Client: My target is a bacterial KTSC domain-containing protein: MEMHSVESSNLIAVGYDEERMVLRVEFKGGVTYDYFDVPLREYQGLMGAGSHGEYMNVHIRTSYRYQRL

My starting antibody Fv is: VH: EVQLVQSGAEVKKPGASVKVSCKASGYTFTTYWTHWVRQAPGQGLEWIGGILPKINKTKYRQKFQGRVTMTADTSTSTVYMELSSLRSEDTAVYYCARDLYDISIYFQENAFDVWGQGTLVTVSS VL: DVQVTQSPSSLSASVGDRVTITCRSSQSDSRYNVNSGLSWYLHKPGKAPQLLIYENTIRLSGVPDRFSGSGSGTDFTLTISSLQPEDFATYYCMQFDPKPWTFGQGTKVEIK

Predicted structure:
Amino acid sequence: MEMHSVESSNLIAVGYDEERMVLRVEFKGGVTYDYFDVPLREYQGLMGAGSHGEYMNVHIRTSYRYQRL
Amino acid sequence: EVQLVQSGAEVKKPGASVKVSCKASGYTFTTYWTHWVRQAPGQGLEWIGGILPKINKTKYRQKFQGRVTMTADTSTSTVYMELSSLRSEDTAVYYCARDLYDISIYFQENAFDVWGQGTLVTVSS
Amino acid sequence: DVQVTQSPSSLSASVGDRVTITCRSSQSDSRYNVNSGLSWYLHKPGKAPQLLIYENTIRLSGVPDRFSGSGSGTDFTLTISSLQPEDFATYYCMQFDPKPWTFGQGTKVEIK
């Protein structure tokens, strides 16, 4: 999937695979996570948020199964 | 010196409600999820629900949906759990616990790193 | 809901013994090779639970290195390499599943 750099204190890049519904997040410190069954609207919400870290905490990390890569 | 301090033990009759408090200190509690976990006598640990105080967002285990309410008071750094329509099987020690997540130190974790001392709730006729 | 089963339910051991505790998840989704949301707790009567290990393998700061976590898929293990007097307690695993956080039923480690 294509990764897009973001302006964030804790995130480096975000990617989304619409067919697989997989959100990929690269964090500062070099750790990458995949999140599963993420709808497109959630990816769009993350990319449009004023704070990516807050969006992750409120909407993503507690709502989707994930895997550390 | 991160701490969670809970209110004292309660004795209740069936059908009543109980409200347990959990006061946070040593951190900015509004941006951390606070969870509630209980242990009935002779039983294991059971997650009840959690709250994110900054936006008053809650999550409850389905079995407690409709009987549990979690709230926060940002002026006192305190989270509350209220359980209604109490039954004898609700007798347990109730714990509050802080979610590990801190975007400056940890990236994506779902574990409970700081726990309150526990509050015994006894439901008896 | 995901079911989390610990084995054994209890064990007796002596100081210095190597102890292993197993945690098995009923999760069957083949897209996940490792359950990254797995954590281990120690619980003594009259005290609050204590986090030992999170993300399956990461020790919380201050936890002795005799504690280690391993495993993948649906089967996970907590190992205590040399049991100490303070390690007699009940141990719980917890799996993150977005619908609930689920604890195993616990494993009581008793002095022989």

How does it sit?

Consultant: Every structure and effect on binding here comes from computation, not experiment. Numbering is sequential along each chain. Heavy-chain Gln108 nestles among target Tyr33, Tyr35, Arg61 and Tyr66, while heavy-chain Trp33 meets target Thr62. The light chain covers target Phe36, Asp37 and Thr62 through Tyr66.

Client: Is heavy-chain S104D + light-chain G37Q likely to reinforce the interaction?

Consultant: No, it is predicted to undermine it severely. Heavy-chain Ser104 grazes target Asn10, and light-chain Gly37 grazes target Tyr66. The variant cannot be placed reliably; perhaps glutamine lacks room.

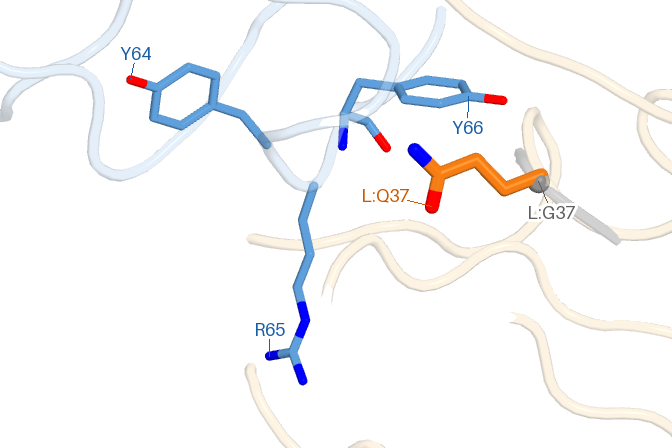
Light-chain G37Q overlaid on the earlier pose near target Tyr66, with the old side chain gray, the new orange and the target blue. The close-ups each come from a single predicted structure, whose polar contacts are dashed; only those that persist from model to model count as bonds in the text.

Client: Does heavy-chain Q108F + light-chain R31Y enhance binding?

Consultant: No, predicted binding falls sharply, with no dependable pose. The replacements remove an amide that hydrogen-bonds to target Tyr35 and Arg61, and a charge paired with target Asp37. Either could matter.

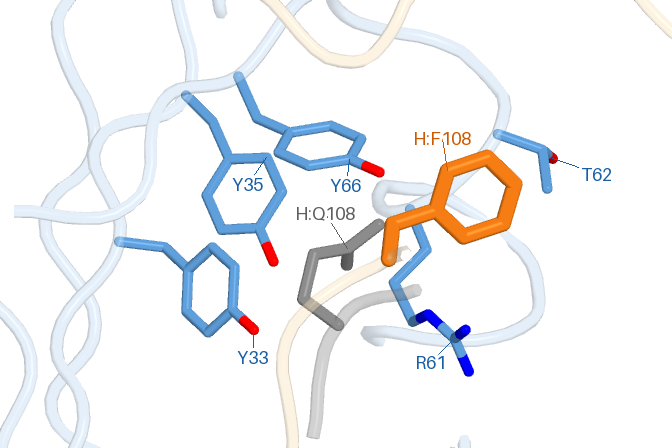
Heavy-chain Q108F among target Tyr33, Tyr35, Arg61 and Tyr66.

Client: Would heavy-chain Y101N + Q108S bind any differently from the start?

Consultant: No, essentially no differently in the predictions. Asparagine keeps tyrosine's contact with target Arg61 but not Asn57, and serine only brushes target Tyr33 and Arg61. Glutamine's network appears dispensable in this pairing. The starting design stays.

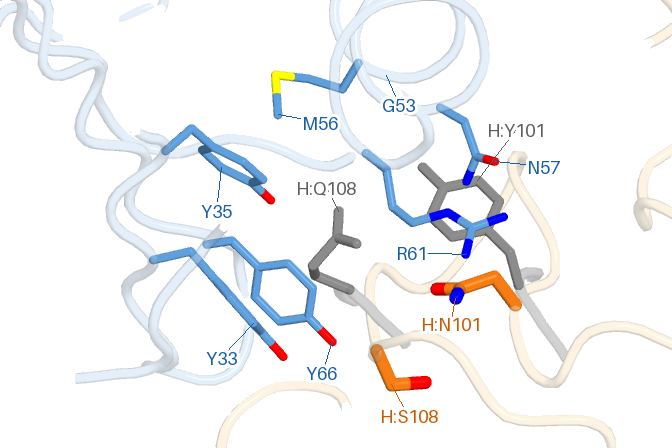
Heavy-chain Y101N + Q108S near target Tyr33, Asn57 and Arg61.

Client: I need something at least as good as the start. Does heavy-chain F107I + N110G clear that bar?

Consultant: No, it is predicted to fall far short. It gives up a ring against target Phe27 and a hydrogen bond to target Tyr66, and no trustworthy pose emerges. Glycine may also loosen the loop.

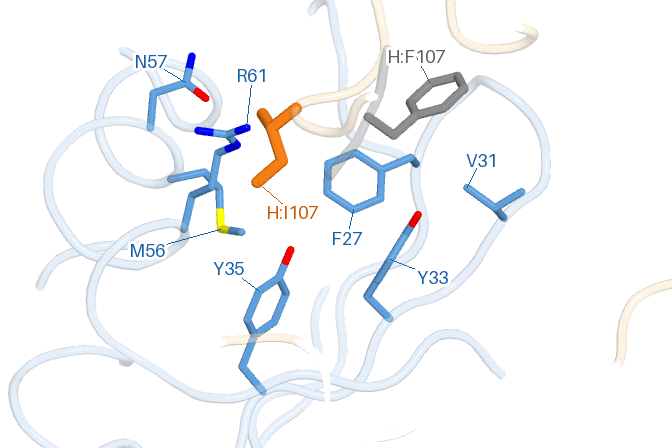
Heavy-chain F107I near target Phe27, Val31 and Tyr33.

Client: Is heavy-chain T58I + F107E likely to reinforce the interaction?

Consultant: Yes, reinforcement is predicted, making this the best design so far. Heavy-chain position 107 moves from target Phe27 to Val31, while position 58 has no lasting contact either way. Heavy-chain Lys57 gains a hydrogen bond to target Ser63, although heavy-chain Glu109 loses its salt bridge to target Arg68. Neither replacement can take sole credit.

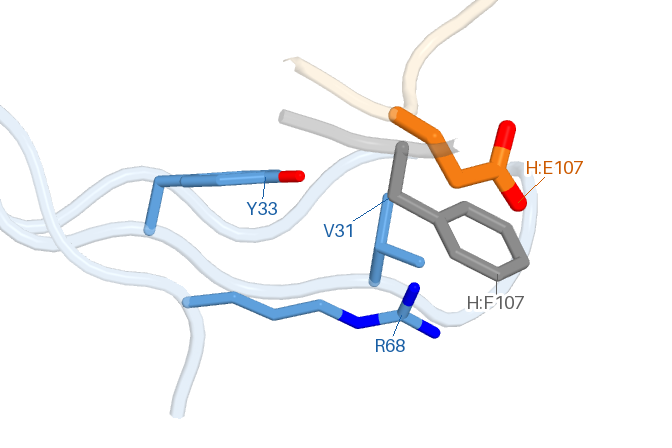
Heavy-chain F107E near target Val31, Tyr33 and Arg68, with the old binder overlaid on the new pose.

Client: Does adding heavy-chain Y106P + Q108F enhance binding?

Consultant: No, modelled binding is much weaker, and the pose is uncertain. Heavy-chain Tyr106 hydrogen-bonds to target Asn10 and lies against target Phe27, Gly29 and Val31. Proline removes that ring and constrains the backbone, while phenylalanine lacks glutamine's hydrogen-bonding amide.

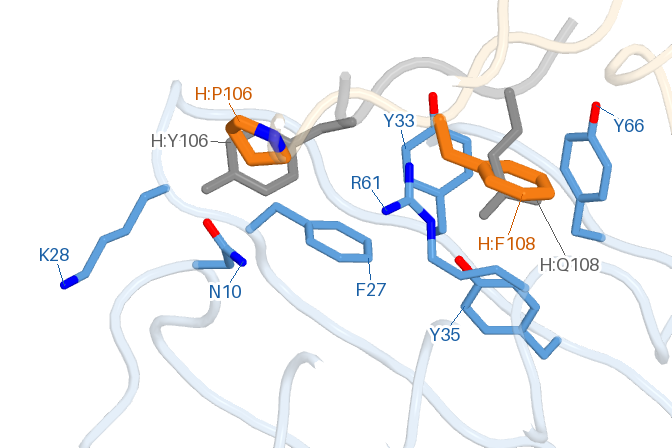
Heavy-chain Y106P + Q108F near target Asn10, Phe27, Tyr33 and Arg61.

Client: Would heavy-chain K57L + light-chain P98F bind any differently?

Consultant: Yes, far more weakly by prediction, with no reliable placement. Leucine cannot reproduce lysine's hydrogen bonds to target Val58, Thr62 and Ser63. Phenylalanine may also be too bulky where proline fits against target Ser63, Tyr64 and Arg65.

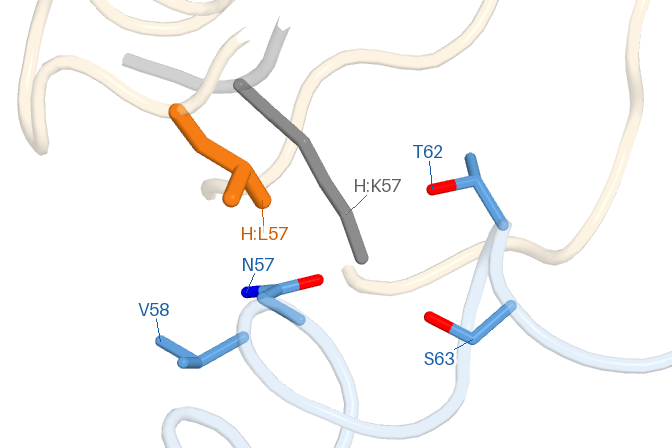
Heavy-chain K57L beside target Val58, Thr62 and Ser63.

Client: Does heavy-chain Y101F at least match the best design so far?

Consultant: Yes, it is predicted to surpass it, and it is carried forward. The ring still rests on target Arg61 and Thr62, without the hydroxyl's bond to the Arg61 backbone. Heavy-chain Glu107 and Asn110 gain backbone hydrogen bonds to target Arg61 and Tyr66, respectively. Perhaps burying the hydroxyl costs more than its bond repays.

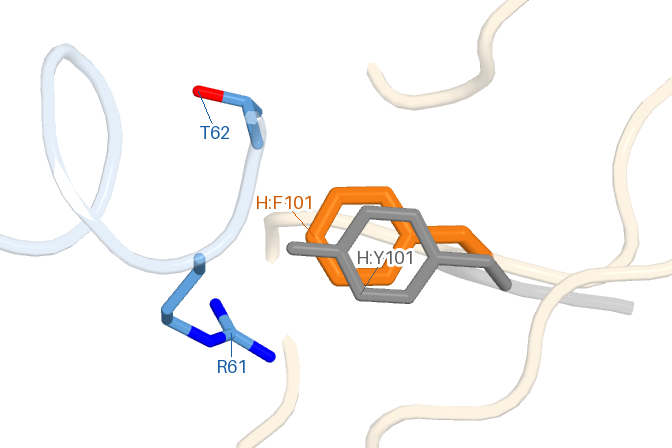
Heavy-chain Y101F beside target Arg61 and Thr62.

Client: Is heavy-chain K57S + I103Y likely to reinforce the interaction?

Consultant: No, it is expected to undermine it greatly. Serine merely skims target Val58, losing lysine's hydrogen bonds. Tyrosine keeps contact with target Asn57 and reaches Glu54, but isoleucine's backbone bond to target Arg61 disappears, and the pose shifts.

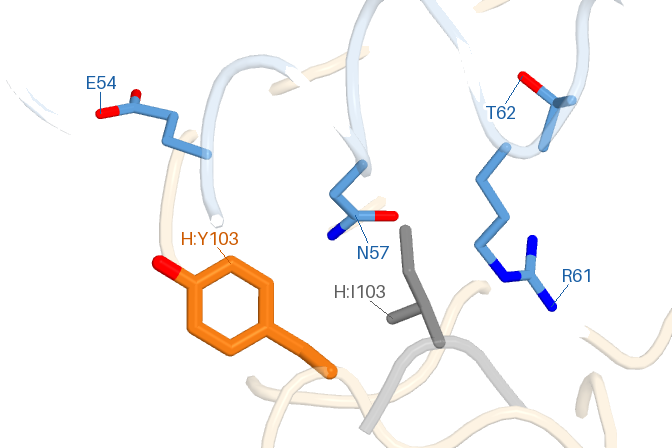
Heavy-chain I103Y near target Glu54, Asn57 and Arg61.

Client: Does heavy-chain F101Y + light-chain N35S enhance binding?

Consultant: No, it reduces predicted binding. Tyrosine regains its bond to the target Arg61 backbone, but reverses a favorable change. Serine, perhaps too short, loses asparagine's hydrogen bonds to target Gln67.

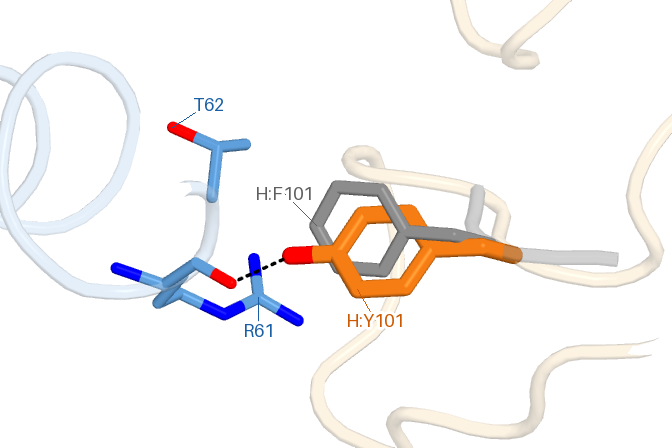
Heavy-chain F101Y beside target Arg61 and Thr62.

Client: Would heavy-chain F101Y + I105L bind any differently?

Consultant: Yes, more weakly as modelled. Leucine preserves isoleucine's backbone bond to target Arg61. Tyrosine also bonds to that arginine, while heavy-chain Glu107 stops doing so. The restored hydroxyl is again a plausible culprit.

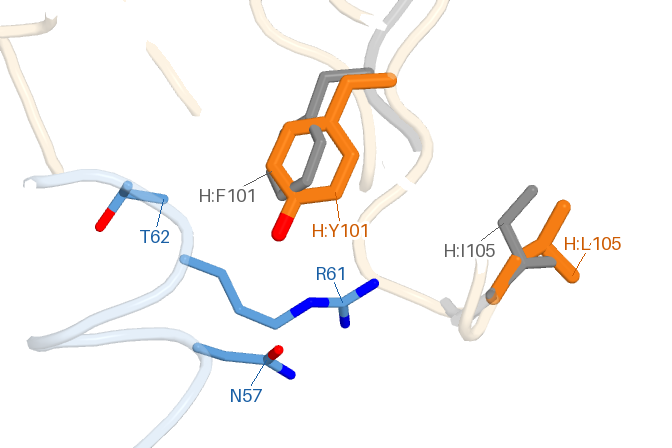
Heavy-chain F101Y + I105L near target Asn57, Arg61 and Thr62.

Client: With heavy-chain Phe101 in place, does heavy-chain Y106P + Q108F at least match the best design so far?

Consultant: No, its predicted binding falls far short. Proline touches target Phe27 and Val31 but loses tyrosine's reach to Asn10, Lys28 and Gly29. Phenylalanine occupies glutamine's site without its side-chain hydrogen bonds to target Tyr35 and Arg61.

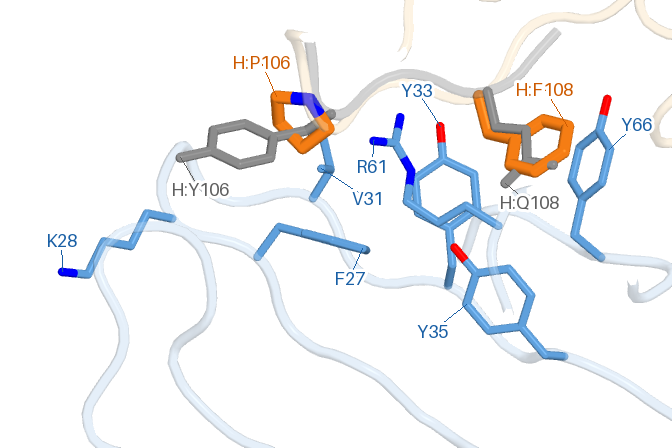
Heavy-chain Y106P + Q108F near target Phe27, Val31, Tyr35 and Arg61.

Client: Is heavy-chain I103L + light-chain Y32K likely to reinforce the interaction?

Consultant: No, a large weakening is predicted, without a credible pose. Light-chain Tyr32 lies across target Val22, Phe36 and Asp37, a partly hydrophobic patch that may suit lysine poorly. Leucine's different branching could also disturb isoleucine's contacts with target Asn57 and Arg61.

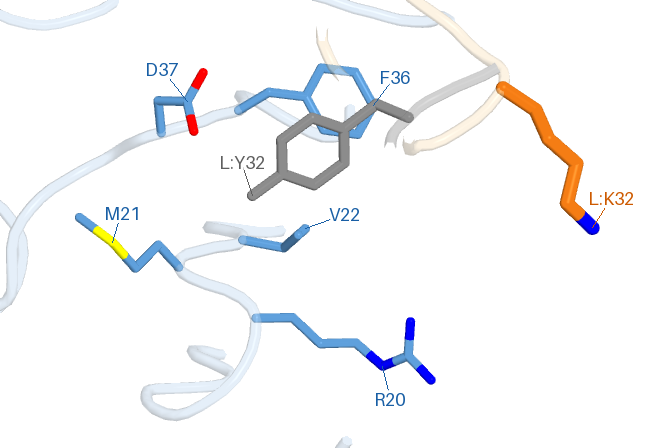
Light-chain Y32K overlaid on the earlier pose near target Arg20, Val22, Phe36 and Asp37.

Client: Does heavy-chain L100K + Y106D enhance binding?

Consultant: Yes, it enhances predicted binding, and both replacements are kept. Aspartate gives up tyrosine's contacts with target Asn10 and Lys28, retains Phe27 and Arg61, and hydrogen-bonds to the target Gly29 backbone. Its charge may suit the nearby arginine. Heavy-chain position 100 makes no persistent contact before or after, but could contribute indirectly.

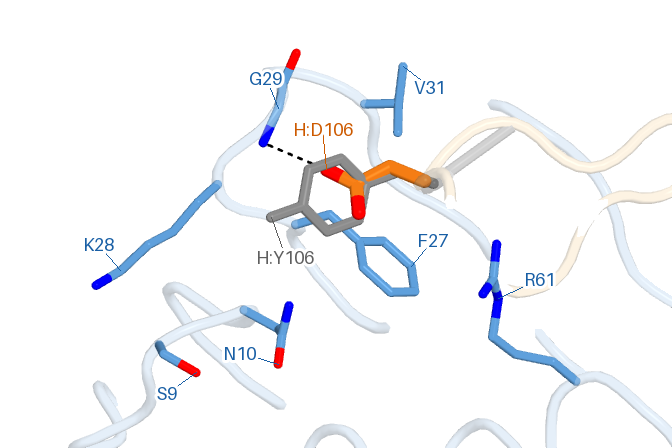
Heavy-chain Y106D near target Phe27, Lys28, Gly29 and Arg61.

Client: Would light-chain L60A bind any differently from that design?

Consultant: Yes, it is expected to bind more weakly. Neither leucine nor alanine steadily touches the target, so direct contacts do not explain this.

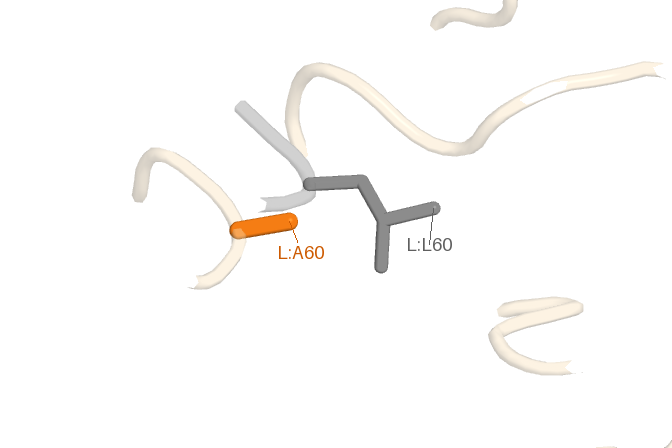
Light-chain L60A, with no target residue close enough to draw.

Client: Does heavy-chain F101Y + light-chain R31Y clear the bar set by the best design so far?

Consultant: No, it is computed to fall far below it. Light-chain Arg31's salt bridge to target Asp37 gives way to a glancing contact with target Arg20. That loss may compound the cost of the heavy-chain hydroxyl, which again bonds to target Arg61.

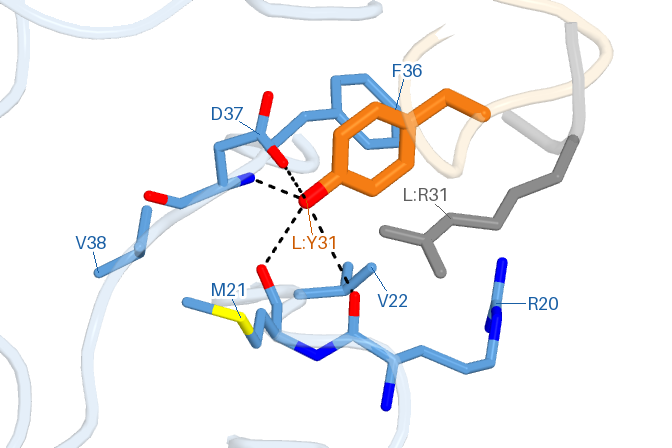
Light-chain R31Y near target Arg20, Phe36 and Asp37.

Client: Is heavy-chain E109A + light-chain S28Q likely to reinforce the interaction?

Consultant: No, it is predicted to undermine it badly. Before and after, heavy-chain position 109 only grazes target Tyr66, and light-chain position 28 has no stable contact. Light-chain Tyr32 loses a hydrogen bond to target Asp37, but the contacts hardly explain so large a drop.

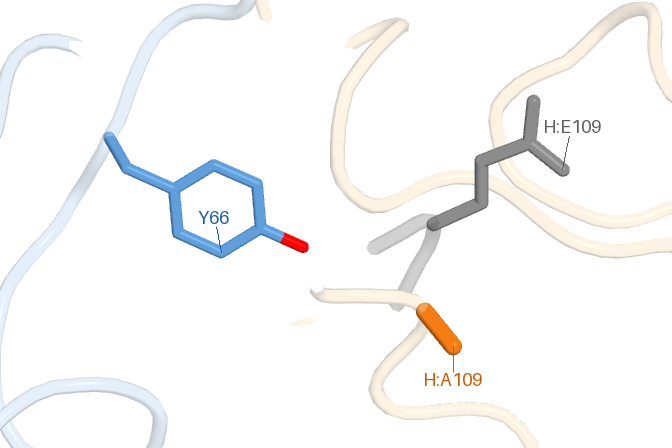
Heavy-chain E109A beside target Tyr66.

Client: Would heavy-chain I55F + light-chain F96Y bind any differently?

Consultant: Yes, much more weakly by prediction. Heavy-chain Phe55 extends beyond target Val58 to Glu54 and Asn57. Light-chain Tyr96 trades contact with target Arg65 for hydrogen bonds to the target Thr62 and Tyr64 backbones. Meanwhile, heavy-chain Lys57 and light-chain Pro98 lose their packing against target Thr62, suggesting that the added bulk disturbs the fit.

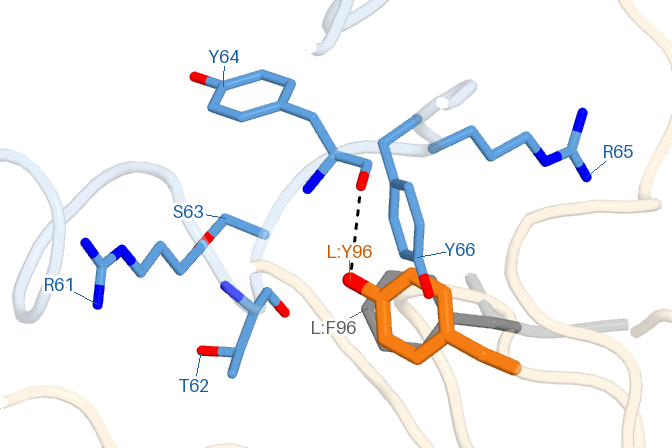
Light-chain F96Y near target Thr62, Tyr64, Arg65 and Tyr66.

Client: Which design comes out best overall?

Consultant: The one carrying heavy-chain T58I + L100K + Y101F + Y106D + F107E, with the light chain unchanged. Its interface is confidently modelled, and its predicted binding is far better than the start's. Its sequence is: VH: EVQLVQSGAEVKKPGASVKVSCKASGYTFTTYWTHWVRQAPGQGLEWIGGILPKINKIKYRQKFQGRVTMTADTSTSTVYMELSSLRSEDTAVYYCARDKFDISIDEQENAFDVWGQGTLVTVSS VL: DVQVTQSPSSLSASVGDRVTITCRSSQSDSRYNVNSGLSWYLHKPGKAPQLLIYENTIRLSGVPDRFSGSGSGTDFTLTISSLQPEDFATYYCMQFDPKPWTFGQGTKVEIK

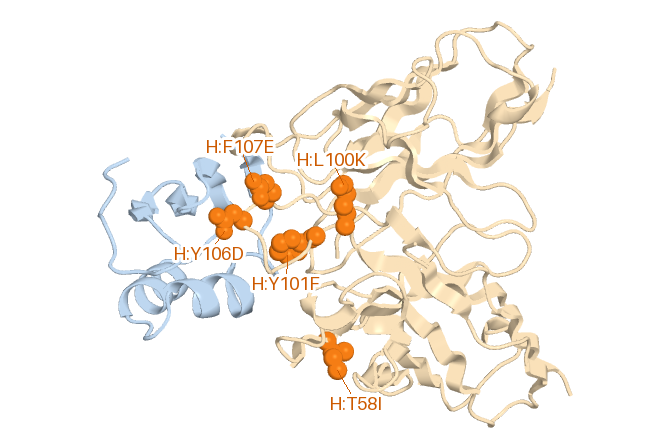
The whole final complex, with the target pale blue, the binder pale orange and side chains that differ from the start as orange spheres.

Client: What does this target want from a binder?

Consultant: The predictions favor a heavy-chain loop that holds target Arg61 through backbone hydrogen bonds from positions 103, 105 and 106, with phenylalanine rather than tyrosine at 101. Acidic heavy-chain residues at 106 and 107 fit near target Phe27 and Val31, though each arrives with a partner replacement.

They also favor keeping the long hydrogen-bond donor heavy-chain Lys57 by target Thr62 and Ser63, positive light-chain Arg31 opposite target Asp37, aromatic light-chain Tyr32 on target Val22 and Phe36, and polar light-chain Asn35 at target Gln67. Heavy-chain position 108 appears to prefer glutamine or serine to phenylalanine. These preferences are inferred from paired replacements.

The predictions discourage enlarging heavy-chain Ile55 and light-chain Phe96 together, or trimming a residue such as light-chain Leu60 just because it makes no steady contact with the target.